# Nanobody mutations against a Streptomycetaceae ADF-H domain

The target was a protein from Streptomycetaceae containing an actin-depolymerizing factor homology (ADF-H) domain, and the binder was a 117-residue nanobody.

Target sequence: MVIVDKSGTAETYDDFLDQLPADEPRFVVYDLAFTVGGGERRKISLISWCPEGTTTKLRMVHSSTYNQVRNVLDGVAMYVQATDISDVEYSELVSRAS

Starting nanobody: QVQLQESGGGLVQPGGSLRLSCAASGSISSLDSVGWYRQAPGKQRELVAAILKSGRAYYADSVKGRFTISRDNAKNTVYLQMNSLKPEDTAVYYCTARDSEDYGKYWGQGTQVTVSS

Predicted structure:
Amino acid sequence: MVIVDKSGTAETYDDFLDQLPADEPRFVVYDLAFTVGGGERRKISLISWCPEGTTTKLRMVHSSTYNQVRNVLDGVAMYVQATDISDVEYSELVSRAS
Amino acid sequence: QVQLQESGGGLVQPGGSLRLSCAASGSISSLDSVGWYRQAPGKQRELVAAILKSGRAYYADSVKGRFTISRDNAKNTVYLQMNSLKPEDTAVYYCTARDSEDYGKYWGQGTQVTVSS
Repeated sequence: MVIVDKSGTAETYDDFLDQLPADEPRFVVYDLAFTVGGGERRKISLISWCPEGTTTKLRMVHSSTYNQVRNVLDGVAMYVQATDISDVEYSELVSRAS
Repeated sequence: QVQLQESGGGLVQPGGSLRLSCAASGSISSLDSVGWYRQAPGKQRELVAAILKSGRAYYADSVKGRFTISRDNAKNTVYLQMNSLKPEDTAVYYCTARDSEDYGKYWGQGTQVTVSS
């Protein structure tokens, strides 16, 4: 079962990172803002957070649920699968978005 | 070749403290993001703490307020100060690092931390 755990506006990208649990999976919809060629861009991103501390059962449920979450979301421009906090570092996401 | 070497592990009583060190050696041009993972017997390896490229520290909920990660950029060395240790902190602790240029993640061989009365 998938429910909205949290919603809102993070003051900085680091505030977003502080909300990710180290041992529980989440699906995150994040409005990534960045600069390319001197211009501001924004991409709505679906981040599949499944950290290494996740139990095998939860990992399987998360994986089988991914397509359902993807199918009910509109406007997503970028899809990210992450298992480590460095996978969701701002520079990593910007590299993927560019 | 980049090599990471942990030190500072050992046996400590509950409530005690340890400081782990991790030195990077070899041909690393920069030490971008760094972290510590741990693995207890029969459990999956889990993130303990990280310093991101931005300099921001991230901690697992189970260690917040007790552990502090820091780095010495001049020596490419990462530290983990572990206070108020509990038996559930018993694990092999692994240092990790990511070079900003190759996106590869490097792992040390691990250092044992045992918290037991």

The site comprised target residues around Asp14–Asp23, Glu52–Arg59 and Thr83–Glu92, spanning helices and loops. Numbering is sequential along each chain and follows no antibody scheme. All structures and outcomes were computed predictions, not measurements.

Each variant carried mutations in the nanobody's complementarity-determining regions (CDRs) and was compared with the parent sequence, the best design up to that point. The starting nanobody could not be placed reliably on the target.

## 1. Arg56→Thr and Tyr58→Phe

These CDR2 mutations removed a positive charge and an aromatic hydroxyl, neither with established contacts. The variant was predicted to bind worse. Its placement also remained uncertain, leaving no structural explanation.

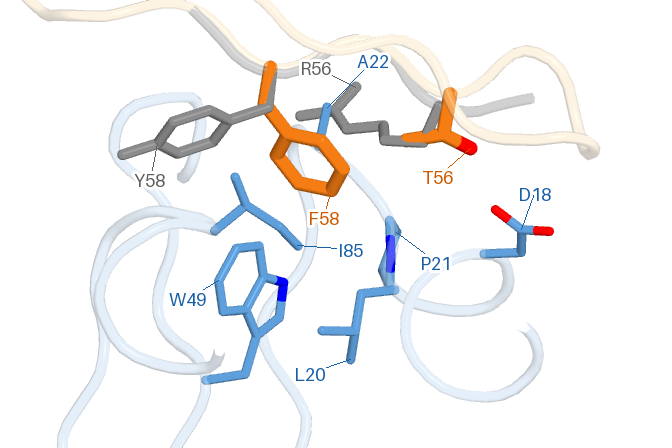
Arg56→Thr and Tyr58→Phe with target Asp18, Leu20, Ala22 and Ile85, showing old side chains in gray, new ones in orange and target residues in blue. These views use one predicted model apiece and draw its polar contacts as dashes; the text follows the consensus of the predictions, so the two can differ.

## 2. Arg98→Trp and Lys105→Pro

Two basic CDR3 residues, also without known partners, were replaced. Predicted binding weakened, and no reliable binding mode emerged. Losing positive charge may have been unfavorable against so acidic a target.

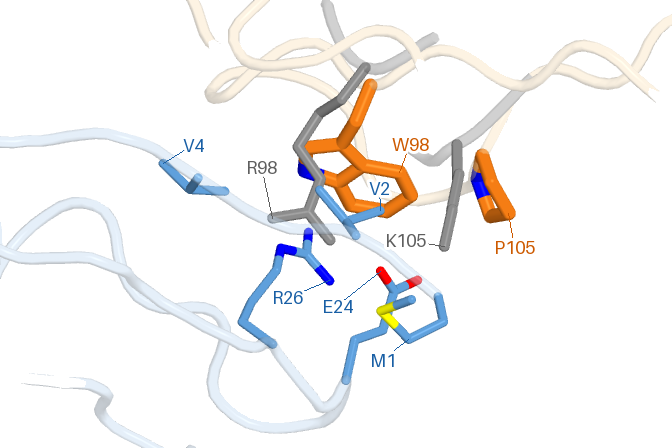
Arg98→Trp and Lys105→Pro with target Met1, Val2, Glu24 and Arg26.

## 3. Glu101→Val and Lys105→Arg

This variant removed an acid from CDR3 and exchanged one base for another, at positions with no defined contacts. The modelled interface improved, and the variant became the parent sequence.

Arg105 formed a salt bridge with target Asp84 and a hydrogen bond to target Ser86, whereas Val101 made no consistent contact. Arginine's branched guanidinium group and the reduced negative charge could both have helped, but their effects were not separated.

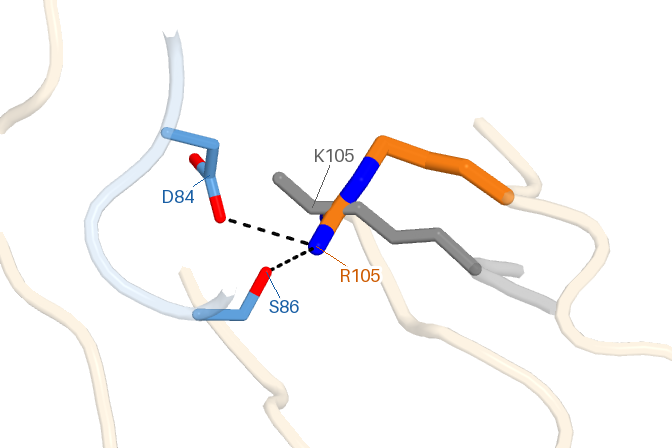
Lys105→Arg with target Asp84 and Ser86.

## 4. Tyr58→His

Tyr58 in CDR2 hydrogen-bonded to the target backbone at Leu20 and Ala22 and rested against target Ala22 and Ile85. With histidine, the nanobody was predicted to bind much more weakly and lost its defined placement. The smaller, more polar ring probably could not both reach the backbone and cover the hydrophobic patch.

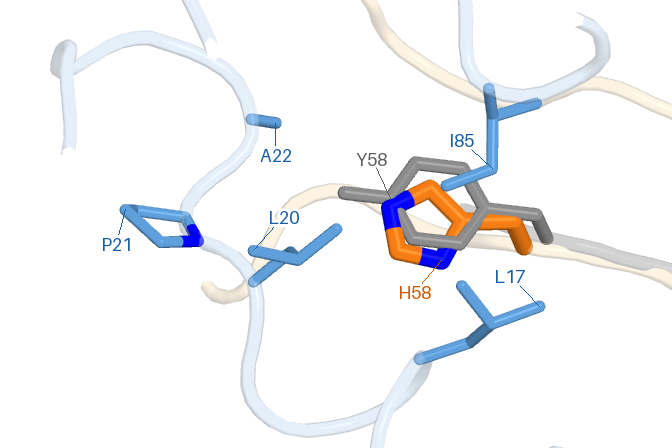
Tyr58→His with target Leu17, Leu20, Ala22 and Ile85.

## 5. Tyr58→Leu and Arg98→Tyr

Tyr58 was changed together with Arg98, which bonded to target Ser86 and paired with target Asp87. The modelled interface deteriorated sharply, leaving no dependable orientation. Leucine offers neither a ring nor a side-chain hydrogen bond, and tyrosine cannot form a salt bridge, so either change could have contributed.

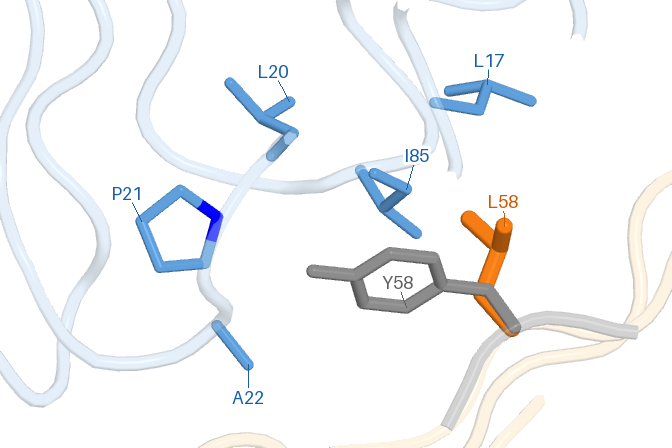
Tyr58→Leu with target Leu17, Leu20, Ala22 and Ile85.

## 6. Leu52→Ala and Tyr58→Arg

Leu52 in CDR2 lay against target Ile85 and Glu89, sharing Ile85 with Tyr58. Replacing both gave far worse predicted binding and an unresolved complex. The pair probably stripped too much hydrophobic cover from target Ile85.

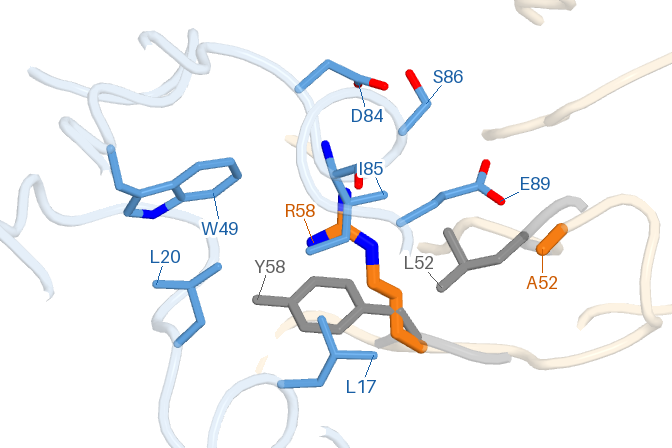
Leu52→Ala and Tyr58→Arg with target Leu17, Leu20, Ile85 and Glu89.

## 7. Arg56→His and Tyr103→Arg

Arg56 formed salt bridges with target Asp14 and Asp18 and touched target Leu17, while Tyr103 in CDR3 only grazed target Glu92. The variant was predicted to bind much more tightly and became the parent sequence.

His56 packed against target Asp14 and hydrogen-bonded to Asp18, and Arg103 paired with target Glu92. Nanobody Ser54 gained hydrogen bonds to target Glu89, while framework Tyr37 and Arg45 lost contact with target Glu52. A compact ring at 56 and a new charge pair may have seated the loops better, although this variant alone could not apportion the gain.

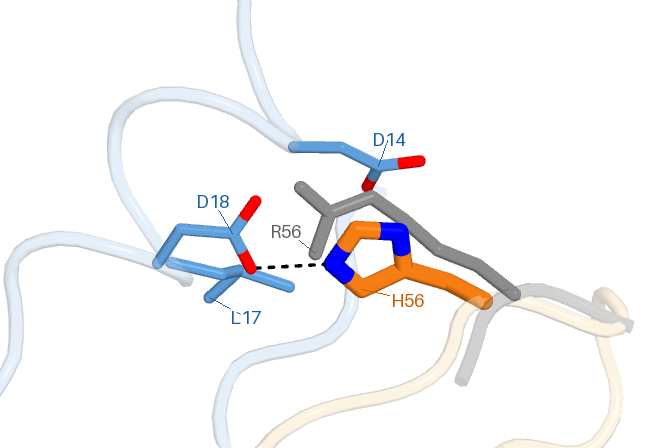
Arg56→His with target Asp14, Leu17 and Asp18.

## 8. Arg98→Ala and Arg105→Phe

Arg98 now made salt bridges with target Asp84 and Asp87, and Arg105 with target Glu52 and Asp84. Predicted binding was far weaker without them, and the orientation became uncertain. This acidic cluster likely needed at least one positive partner.

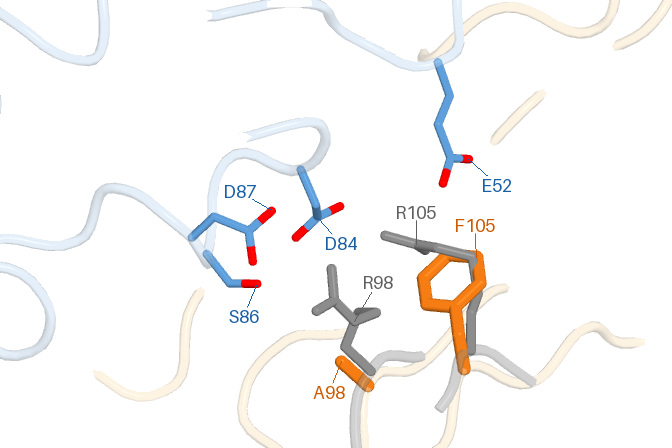
Arg98→Ala and Arg105→Phe with target Glu52, Asp84, Ser86 and Asp87.

## 9. His56→Arg

Arginine was restored in place of the histidine contacting target Asp14 and Asp18. The modelled interface deteriorated greatly.

Arg56 formed a salt bridge with target Asp14, but the bond to Asp18 disappeared, as did the link between nanobody Arg103 and target Glu92. This single reversion showed that His56 mattered in this background, perhaps because the longer arginine shifted neighboring contacts.

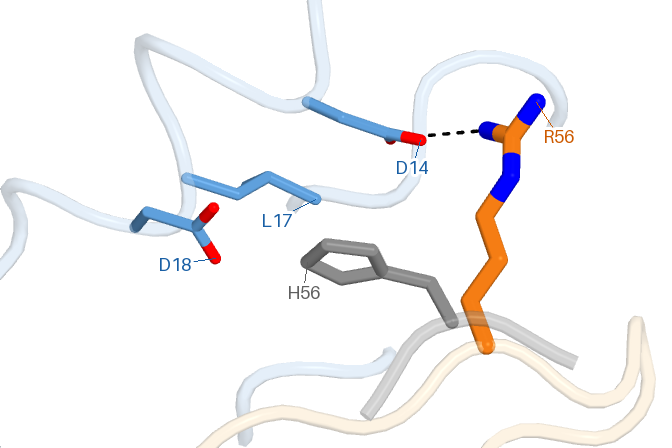
His56→Arg with target Asp14, Leu17 and Asp18.

## 10. Ser33→Asp and His56→Pro

Ser33 in CDR1 hydrogen-bonded to target Asp84, and His56 engaged target Asp14 and Asp18. The variant was predicted to bind far worse and could not be positioned with confidence. Asp33 may have been repelled by the target's acids, while proline could not donate histidine's hydrogen bond.

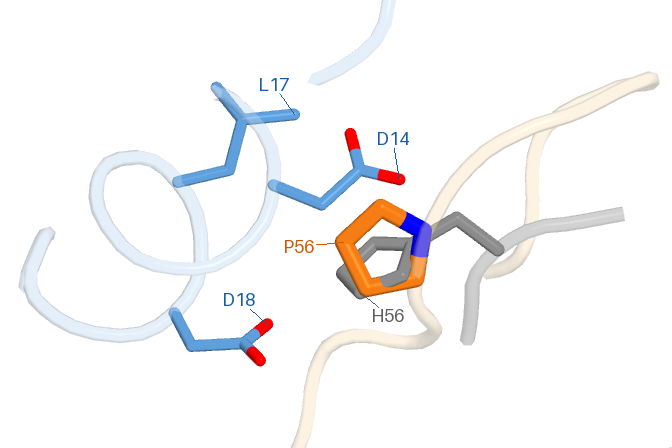
His56→Pro with target Asp14, Leu17 and Asp18.

## 11. Ala57→Arg

Ala57 in CDR2 made only marginal contact with target Asp18. Arginine was predicted to bind more tightly, and this variant became the parent sequence.

Arg57 itself remained peripheral. Framework Tyr37 gained contacts with target Glu52 and Asp84, while others, including nanobody Leu52 with target Ser86, were lost. Long-range attraction to the acidic surface was plausible, but direct contacts did not explain the gain.

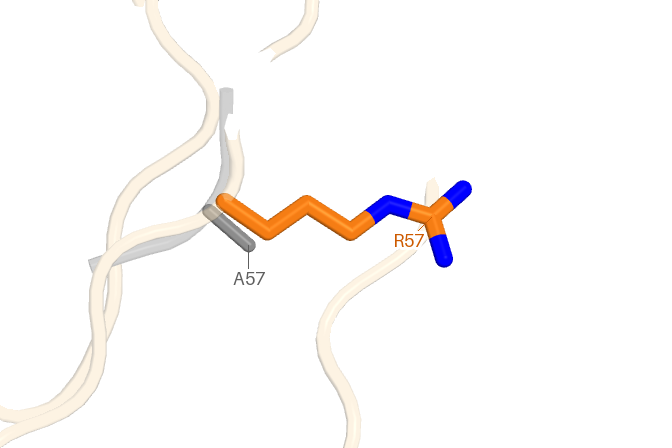
Ala57→Arg, with no target residue close enough to be drawn.

## 12. Ala50→Trp

Ala50 in CDR2 scarcely reached target Ile85. Tryptophan made predicted binding much weaker.

The new ring packed against target Asp84, Ile85 and Ser86, but framework Gln44 and Arg45 lost their hold on target Gly53, and Gln44 also released target Thr56. The added bulk probably wedged that edge of the interface open.

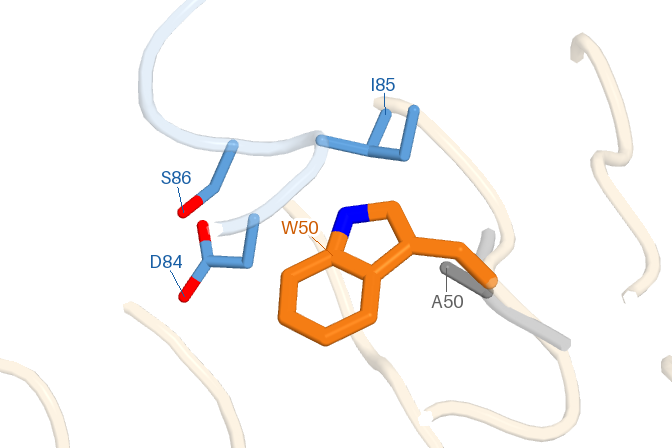
Ala50→Trp with target Asp84, Ile85 and Ser86.

## 13. Ser54→Tyr and Arg98→Tyr

Ser54 in CDR2 hydrogen-bonded to target Asp14, and Arg98 paired with target Asp87. The variant was predicted to bind worse.

Tyr54 only brushed target Ser91, Tyr98 lay against target Ser86, and nanobody Arg105 lost its salt bridge to target Glu52. The rings apparently failed to compensate for the lost polar contacts, though neither was tested alone.

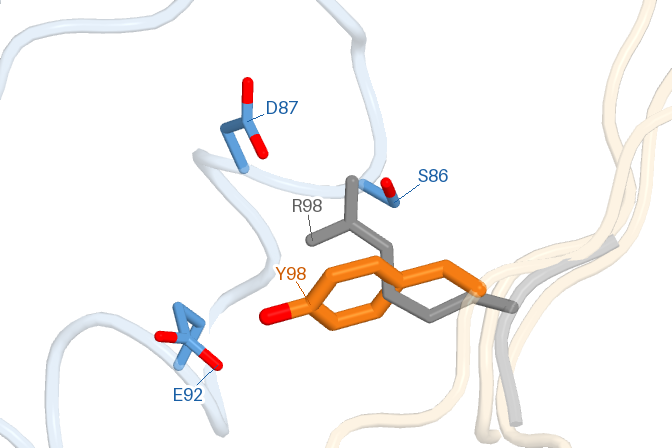
Arg98→Tyr with target Ser86, Asp87 and Glu92.

## 14. Tyr58→Trp and Arg98→Leu

Tyr58 packed against target Leu17, Asp18 and Ile85 and retained its backbone hydrogen bonds, while Arg98 paired with target Asp87. Predicted binding was essentially unchanged, and the parent sequence was kept.

Trp58 covered target Leu17, Ala22 and Ile85 and bonded to the Leu17 backbone, whereas Leu98 hardly touched the target. A large aromatic hydrogen-bond donor thus seemed to suit position 58. The Arg98 salt bridge was either dispensable here or its loss was offset.

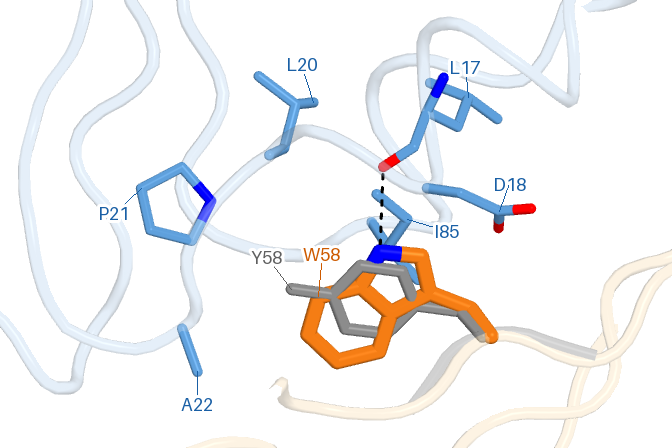
Tyr58→Trp with target Leu17, Leu20, Ala22 and Ile85.

## 15. His56→Arg

His56, still contacting target Asp14 and Asp18, was exchanged with Arg57 now beside it. The variant was predicted to bind much more weakly.

Arg56 formed salt bridges with both aspartates, yet framework Tyr37 lost target Asp84 and Gln44 lost target Gly53. As in variant 9, local charge pairing appeared to come at the expense of fit elsewhere.

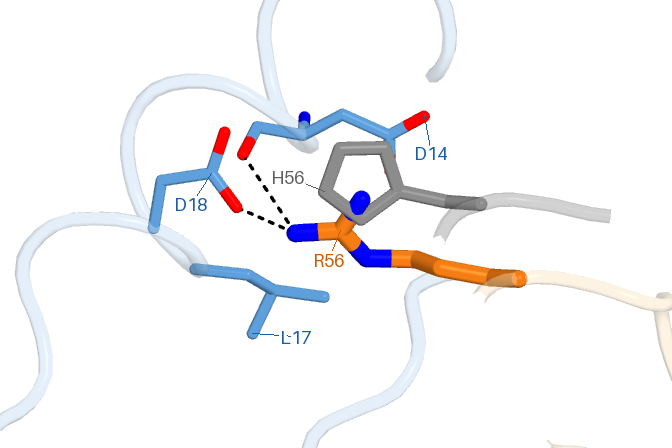
His56→Arg with target Asp14, Leu17 and Asp18.

## 16. Ser33→Thr and Leu52→Phe

Ser33 lightly touched target Ser86 and Glu89, and Leu52 rested on target Ile85 and Glu89. The modelled interface deteriorated markedly.

Thr33 bonded to target Glu89, and Phe52 extended to target Leu17. However, nanobody Asp32 approached the like-charged Glu89, and framework Gln44 lost target Gly53 and Thr56. The larger side chains may together have tilted the nanobody.

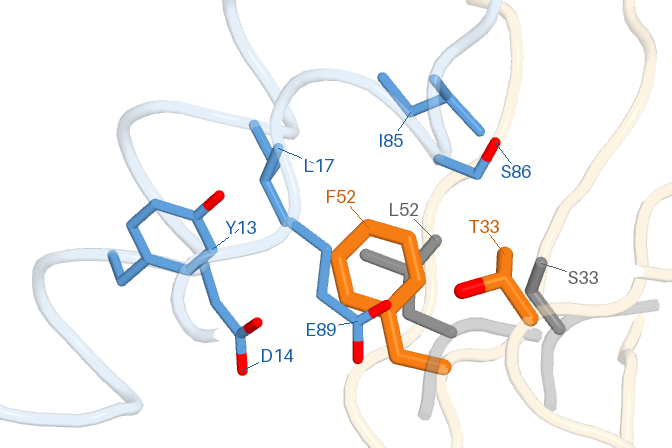
Ser33→Thr and Leu52→Phe with target Leu17, Ile85, Ser86 and Glu89.

## Best design and target preferences

Variant 11 was best overall, carrying Arg56→His, Ala57→Arg, Glu101→Val, Tyr103→Arg and Lys105→Arg. It had a confidently modelled interface and was predicted to bind far better than the starting nanobody.

Final sequence: QVQLQESGGGLVQPGGSLRLSCAASGSISSLDSVGWYRQAPGKQRELVAAILKSGHRYYADSVKGRFTISRDNAKNTVYLQMNSLKPEDTAVYYCTARDSVDRGRYWGQGTQVTVSS

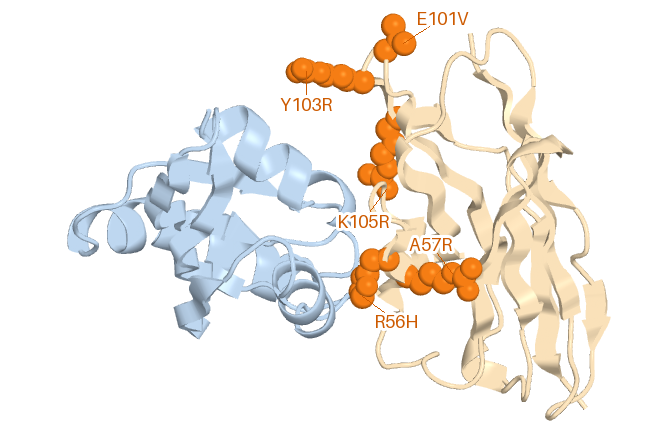
The final complex, with the target in pale blue, the nanobody in pale orange and side chains differing from the start as orange spheres.

The predictions favored hydrophobic cover of target Ile85, surrounded by polar and basic contacts. Nanobody Leu47, Leu52 and Tyr58 supplied that cover, with position 58 suiting a large aromatic able to hydrogen-bond to the target backbone. At nanobody position 56, histidine was preferred to arginine against target Asp14 and Asp18, with Ser54 also bonding to Asp14.

Nanobody Arg105 paired with target Glu52 and Asp84, Lys53 with Glu92, and the more replaceable Arg98 with Asp87. Framework Tyr37, Gln44 and Arg45 held the target's Glu52–Thr56 segment, although nanobody Glu46 remained close to the like-charged target Asp23.

The predictions disfavored smaller or nonaromatic residues at nanobody position 58, tryptophan at 50, joint enlargement of 33 and 52, and removal of both arginines at 98 and 105. They favored added positive charge in peripheral positions such as 57, but not extra contacts that came at the cost of the wider interface.